# Designing a minibinder for SsrA-binding protein

The target was bacterial SsrA-binding protein.

Target sequence: MTVKIKNRKAYRDFDIEEKFEAGISLLGPEVKSIRAGRVSLKEAYARVIDGEVWIIRMHITPYDHAGYTELNPVRRRKLLLHRHEIRRIFKKTEQAGYTLIPLELYFDDNNRVKILIGLGKGRTKFDKKQYLIEKQVEREKQRELRDWEKRR

Starting binder sequence: GDDDDDELERYLDSPAYGKRRLQRLLEEAKEAKAKGIPIYFFLSKSDLAEDKKRNPDLFEEVMKYSKFNQ

Co-folded model of the target and the binder:
Amino acid sequence: MTVKIKNRKAYRDFDIEEKFEAGISLLGPEVKSIRAGRVSLKEAYARVIDGEVWIIRMHITPYDHAGYTELNPVRRRKLLLHRHEIRRIFKKTEQAGYTLIPLELYFDDNNRVKILIGLGKGRTKFDKKQYLIEKQVEREKQRELRDWEKRR
Amino acid sequence: GDDDDDELERYLDSPAYGKRRLQRLLEEAKEAKAKGIPIYFFLSKSDLAEDKKRNPDLFEEVMKYSKFNQ
């Protein structure tokens, strides 16, 4: 069964303008932990450092049965992106208000770990409220449609 | 500054950048092997395509360490 970790706070807090699917360098015990869902994107962000993109403060709970007691659960991890994508990300993050945020972590159809990262601007308090209202309205519309369909 | 931004953009387009990326991955892989810890380089479709094209032997050496991308 595939695991998909979604950073719902990031979608709420940021207006995401561009998304990039990235590869990632991971240690074996970390892959096992991700498969068990023992990973959090809540504190994570991404940054261009020395021409490469890194995920910082992504928490992967240590795998209990491994002899790898040296693993740092919040070690930074390198993303694997085309140099054109890195250049685009660098230019945008130089602009005021843009942040690079991890959005989703998942296994693809070939059992490889991928991460979706987004470039976005922080939402104002008003914009966050509007976003949440729109999501609630859509959920209510779907519930009403299901109830109508059940009335025979 | 602006001068620093221009230097990074120029570097990212250079052949030296691609070689350095692969060397850094090889260093990471050798460190993991020395500790007896498996490493996985989970590539997306185009992540290292240009670097593989320009440095195929080094790319293949790096990929020997990955359990899934061989």

All structures and binding outcomes described here were computed, not measured.

## The first two helices and the strand

The first design made two replacements in the binder's first helix, L12I and D13E, and predicted binding improved. I12 kept its backbone hydrogen bond to target R83 and packed against target R83 and R87 rather than I86 and R87. E13 gave up a salt bridge to target R87 for packing there and a backbone hydrogen bond to R83. Neither replacement could be credited alone, but the pair became the incumbent, the best design so far and the base for the next.

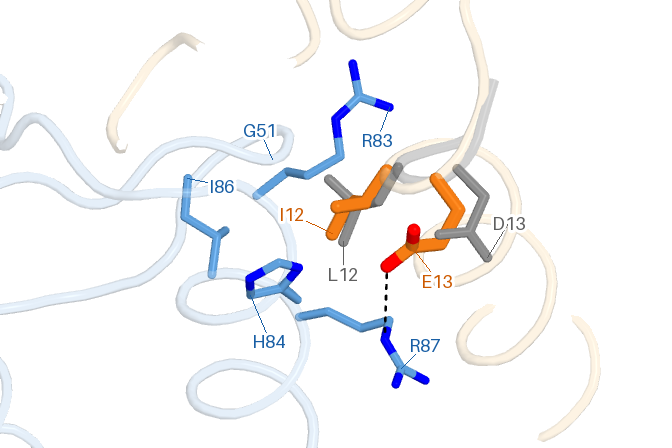
L12I and D13E near target R83, I86 and R87, with old side chains in gray, new ones in orange and target residues in blue. The close-ups each come from a single predicted structure, whose polar contacts are dashed; the text counts only contacts that most of the models share.

Y17K, R24Y and A32F, in the second helix, were expected to weaken binding greatly. No reliable pose emerged. Binder Y17 had packed against target G51 and R83, and binder R24 had formed a salt bridge with target D50. Losing either might have mattered, as might the added bulk at 32.

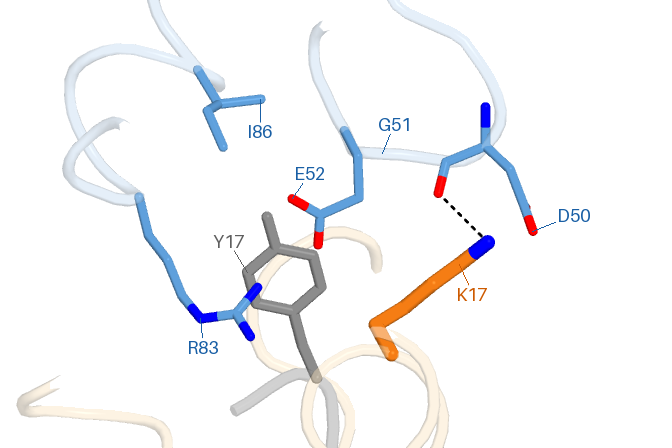
Y17K near target D50, G51, E52 and R83.

E13A with R21D raised a flag for a large predicted affinity loss. Again the binder could not be placed with confidence. Its R21 had rested against target E52 and hydrogen-bonded to the backbone of target L81. Aspartate would be too short for that reach and might repel the glutamate.

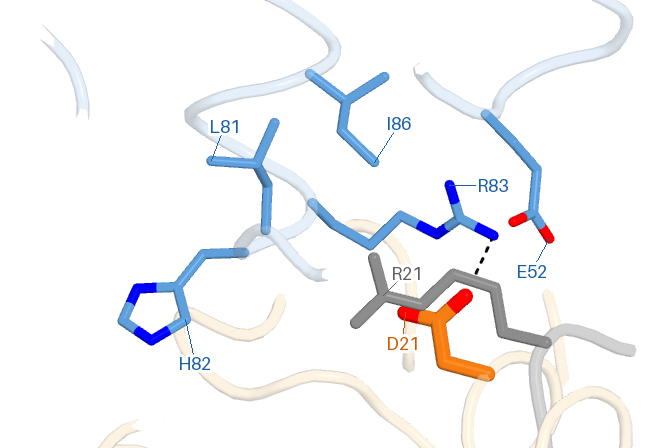
R21D near target E52, L81 and R83.

For the L8Y, E28Y and F42I variant, computed affinity declined steeply. With no trustworthy pose, only the old contacts offered clues. Binder L8 had touched target F90, and binder E28 had hydrogen-bonded to target S25. On the binder's strand, F42 had lain against target L26, V31, R112 and V113, a largely nonpolar patch that isoleucine might fill poorly.

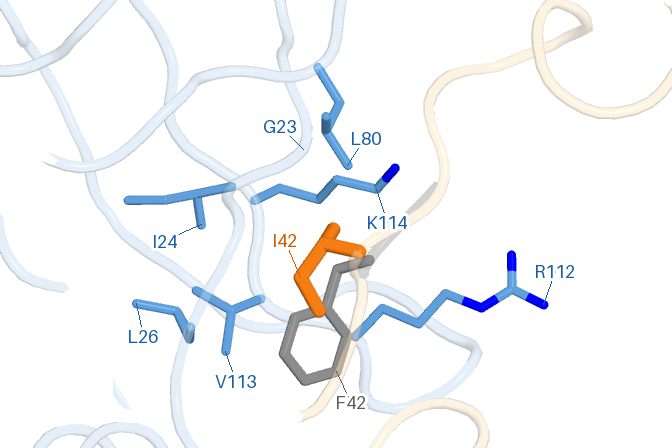
F42I near target I24, L26, R112 and V113.

E9R and I12N brought a probable impairment in modelled binding. Binder position 9 went from a salt bridge with target R87 to a positive charge beside it. N12 kept the backbone hydrogen bond to target R83 but lost isoleucine's packing. Both repulsion and reduced nonpolar contact were plausible causes.

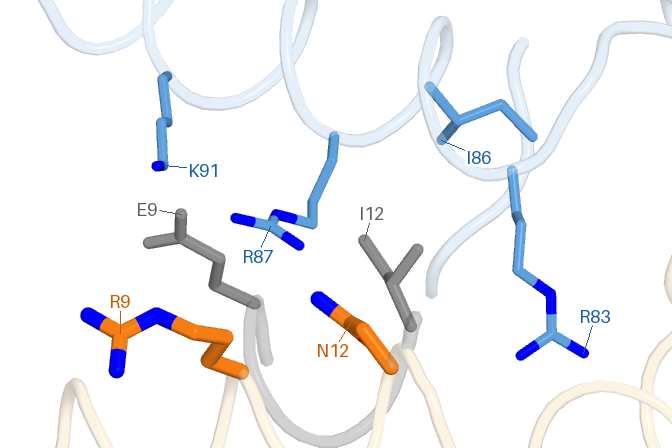
I12N and E9R near target R83, I86 and R87.

L25F and K67F were expected to weaken binding sharply. Both old side chains had only grazed the target, whereas F25 packed against target K78 and L80, and F67 against target R112. Binder E13 lost its packing on target R87, but the contacts did not explain so large a drop.

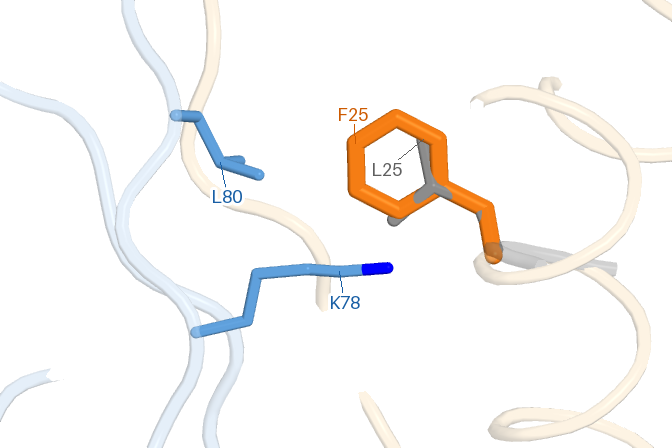
L25F near target K78 and L80.

R21L with R24V was flagged for a major loss of predicted affinity. L21 could not make arginine's hydrogen bond to the backbone of target L81, and V24 traded polar bonds with target D50 for packing on target W54 and K78. Binder I12 also lost its packing, suggesting that the disturbance spread to the first helix.

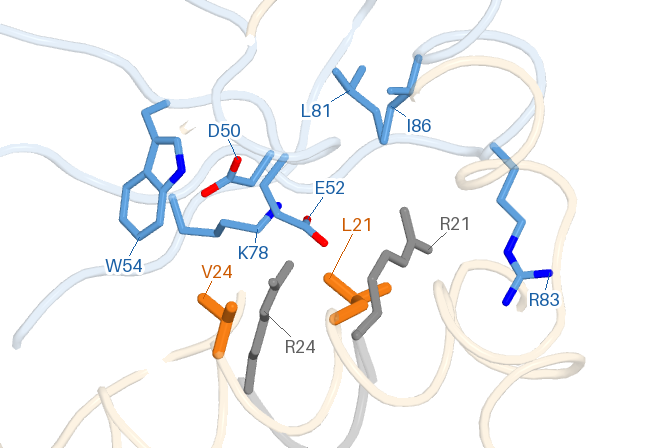
R21L and R24V near target D50, E52, W54, K78 and L81.

For the D5P and E13A variant, predicted affinity improved, making it the incumbent. P5 removed a negative charge beside target E94 and packed against target F90, a plausible source of the gain. A13 retained glutamate's contacts with target R83 and R87. Its tolerance here pointed to R21D as the cause of that earlier pair's loss.

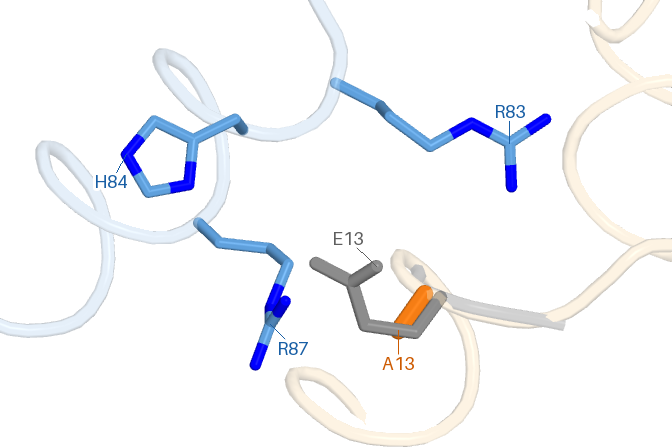
E13A near target R83, H84 and R87.

R21Q and N69D proved a probable impairment in the model. Binder position 69 had no stable target contact before or after, while Q21 lost the hydrogen bond to the backbone of target L81. Arginine's reach seemed valuable even beside positively charged target R83.

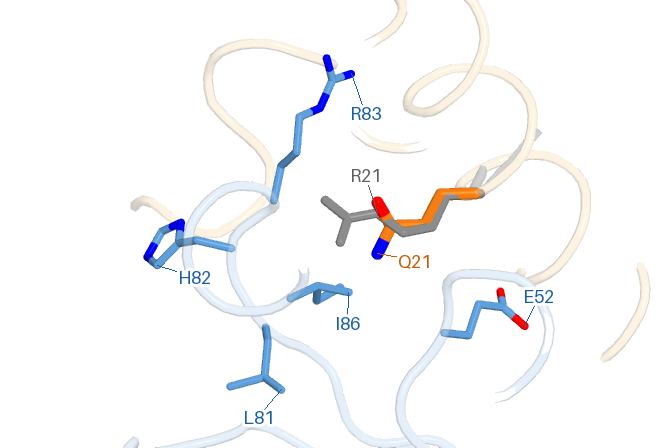
R21Q near target E52, L81 and R83.

## Around the strand and the third helix

E9L and S44P were expected to leave binding about as it was. L9 exchanged a salt bridge with target R87 for a backbone hydrogen bond to it and packing on R87 and F90. Just past the strand, P44 met target L80, L81 and H82, where serine had only brushed target K114. These gains may have offset the lost charge pair, and the incumbent stayed.

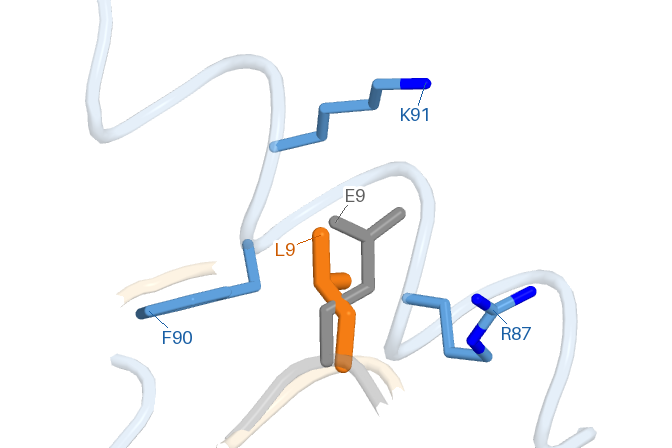
E9L near target R87, F90 and K91.

L8M, S44P and D47A drew a flag for a predicted affinity gain and were carried forward. M8 still packed against target F90, P44 settled on target G23 and L80, and A47 kept contact with target H82 but not L81. Binder K45 gained a backbone hydrogen bond to target H82. Proline may have stiffened the loop, though it had brought no net gain alongside E9L, so M8 or A47 may have contributed.

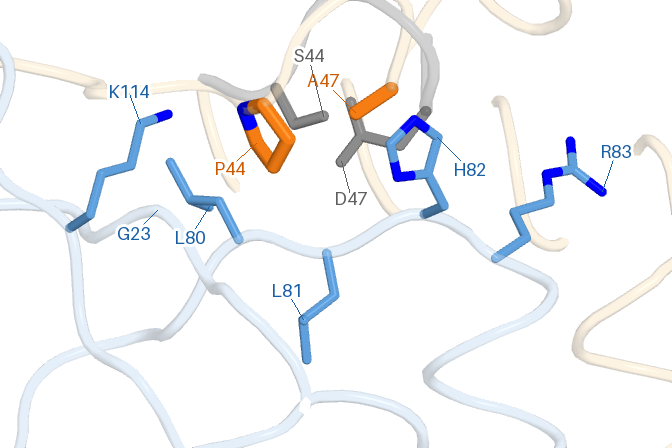
D47A and S44P near target G23, L80, L81 and H82.

For the I39L, F41Y and D51N variant, computed affinity fell sharply. L39 shifted from target L27 to S25 and L26, and binder F42 lost its backbone pairing with target I24, although Y41 still touched target S25. N51 lost the salt bridge to target R83. A disturbed strand, the missing charge or both could have been responsible.

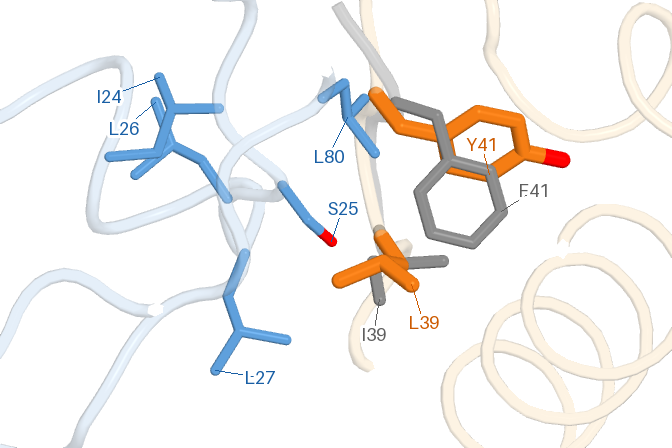
I39L and F41Y near target I24, S25, L26 and L27.

## The termini and the exposed helix faces

D3L and E9L were a probable wash for predicted binding. Binder position 3 made no lasting target contact either way. L9 kept the backbone hydrogen bond to target R87 and packed against R87 and F90 instead of K91, apparently an even trade.

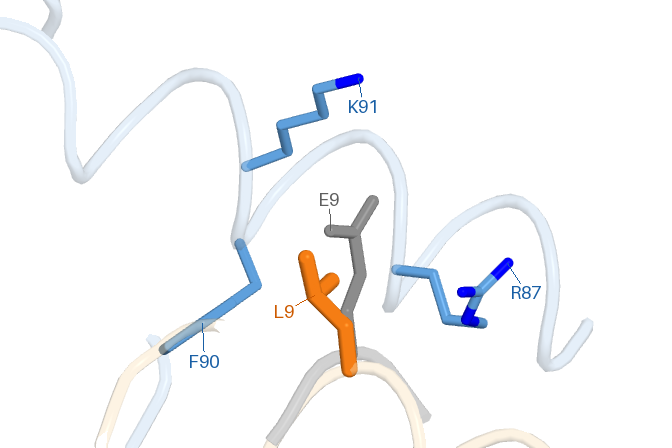
E9L near target R87, F90 and K91.

D4S and Q70E were expected to leave binding essentially unchanged. Binder position 4 stayed clear of the target, and position 70 lost only a glancing contact with target R112. Neither tip of the binder seemed to contribute much.

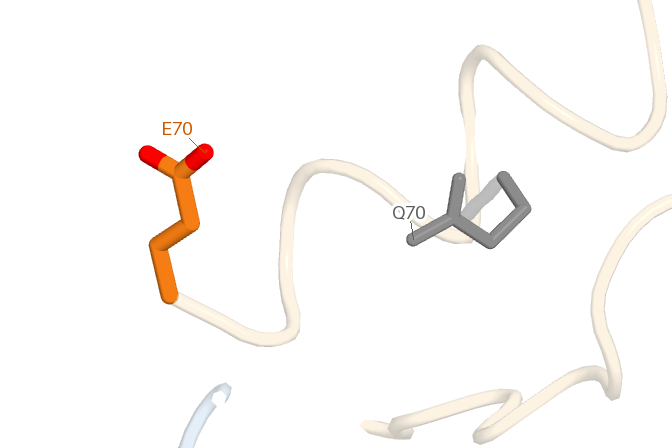
Q70E, with the old binder laid onto the new pose and no target residue close enough to draw.

R24S with Q70E was flagged as making little predicted difference to affinity. S24 gave up salt bridges with target D50 and E52 and hydrogen-bonded to target K78, while E70 again made no stable contact. Those bridges thus looked replaceable, suggesting that the R21L and R24V loss arose at position 21 or from valine itself.

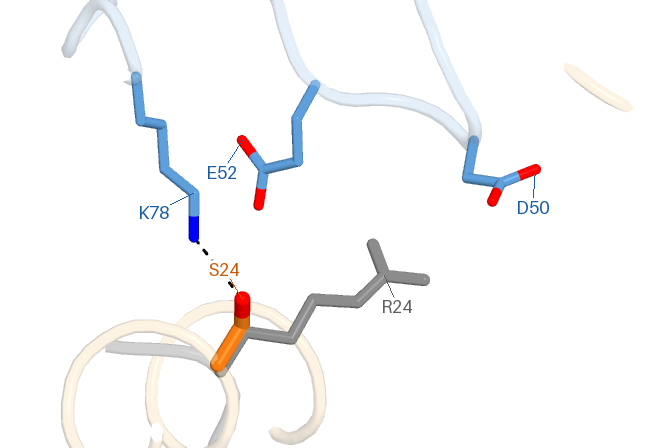
R24S near target D50, E52 and K78.

## The strand edge and the target's helix

For the S14D and F41W variant, modelled affinity declined markedly. D14 lost its backbone hydrogen bond to target R83, despite the complementary charge. W41 added a hydrogen bond to target S25 and packing on target L80, but binder I12 and A13 lost packing on target I86 and R87, respectively. Either replacement might have unseated the first helix.

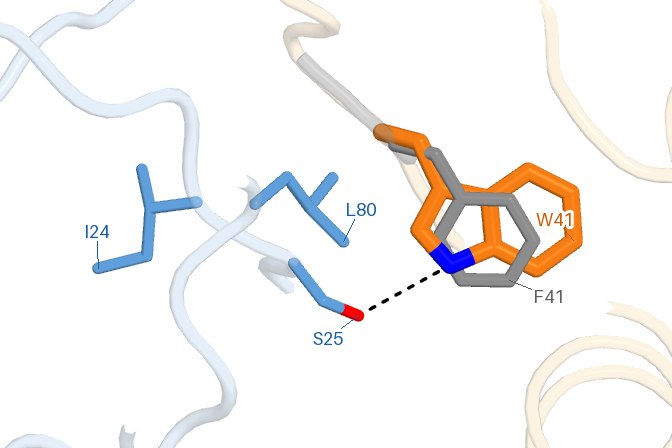
F41W near target I24, S25 and L80.

E9Q and A13V amounted to a probable wash in the model. Q9 packed against target R87, F90 and K91, and V13 stayed against R87. Binder positions 9, 12 and 13 lost backbone hydrogen bonds, perhaps balanced by the added packing on target F90.

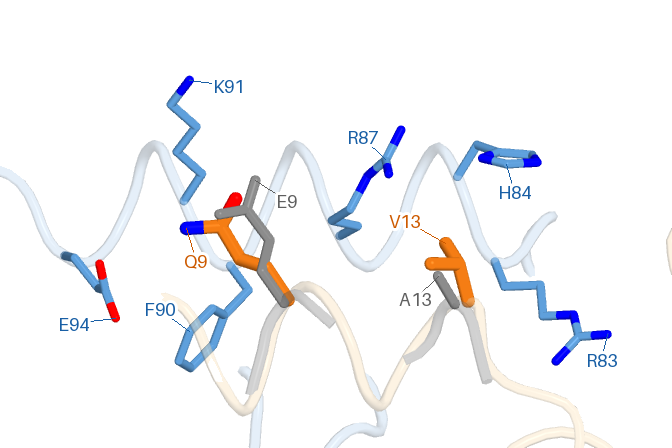
E9Q and A13V near target R83, R87, F90 and K91.

E28D and P38E were expected to have little effect on binding. D28 lost a hydrogen bond to target S25 but kept the salt bridge with target K78. E38 preserved the pairing with target G28, which involved only backbone atoms and so could plausibly accommodate another side chain.

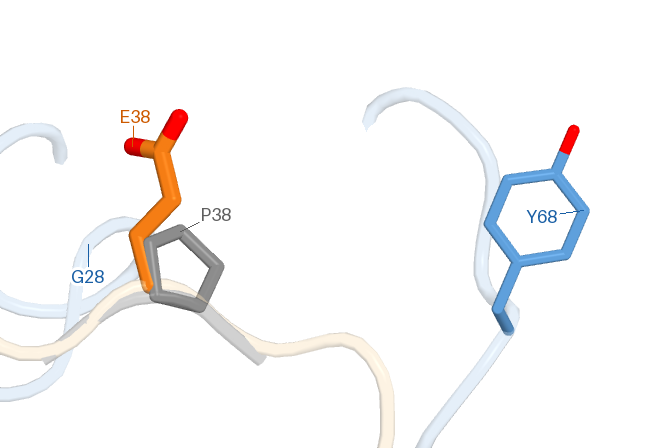
P38E near target G28 and Y68.

P5Q, E9Q and Y17R raised a flag for a large predicted affinity loss. Q5, like proline, only skimmed target F90 and E94, and Q9, tolerated earlier, hydrogen-bonded to target R87. Suspicion therefore fell on R17, which formed a salt bridge with target E52 but lost tyrosine's hydrogen bond to the G51 backbone and its packing on target G51 and R83.

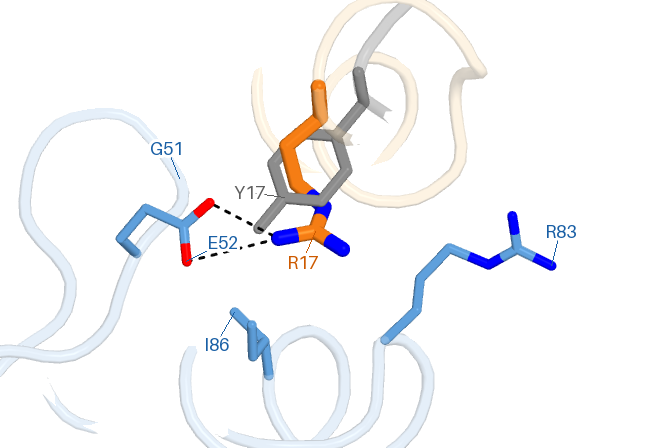
Y17R near target G51, E52 and R83.

## The whole interface

The best design carried D5P, L8M, L12I, D13A, S44P and D47A. It had a confidently modelled interface and was predicted to bind far better than the starting binder.

Final binder sequence: GDDDPDEMERYIASPAYGKRRLQRLLEEAKEAKAKGIPIYFFLPKSALAEDKKRNPDLFEEVMKYSKFNQ

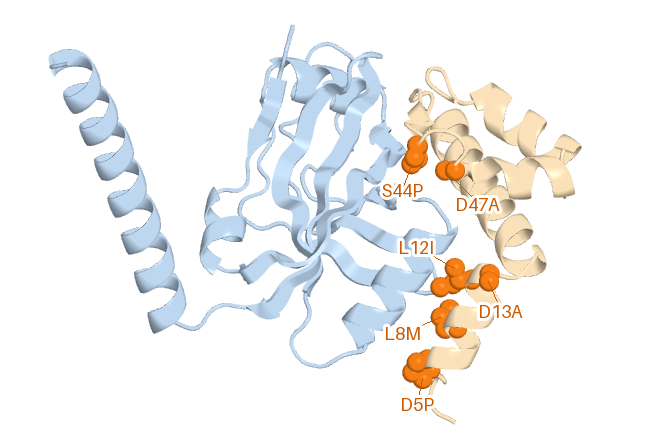
The final complex, with the target in pale blue, the binder in pale orange and side chains that differ from the start as orange spheres.

The predictions favored a binder strand paired with the backbone of target I24, L26 and G28, retaining I39 and F41, with F42 on the nonpolar patch. They also favored helices gathered around target R83: nonpolar M8 and I12 against target F90, I86 and R87, S14 for its backbone hydrogen bond, aromatic Y17 against target G51, long R21 reaching target L81, and acidic D51 paired with R83. Uncharged P5, P44 and A47 accompanied gains. Since replacements came in groups, these individual preferences remained inferences.

Binder positions 3, 4, 13, 38 and 70 appeared tolerant, as did leucine or glutamine at 9, serine at 24 and aspartate at 28. The predictions argued against positive charge at 9 or 17, asparagine at 12, shorter side chains at 21, and added aromatic bulk at positions such as 25 and 41, even where it created new contacts.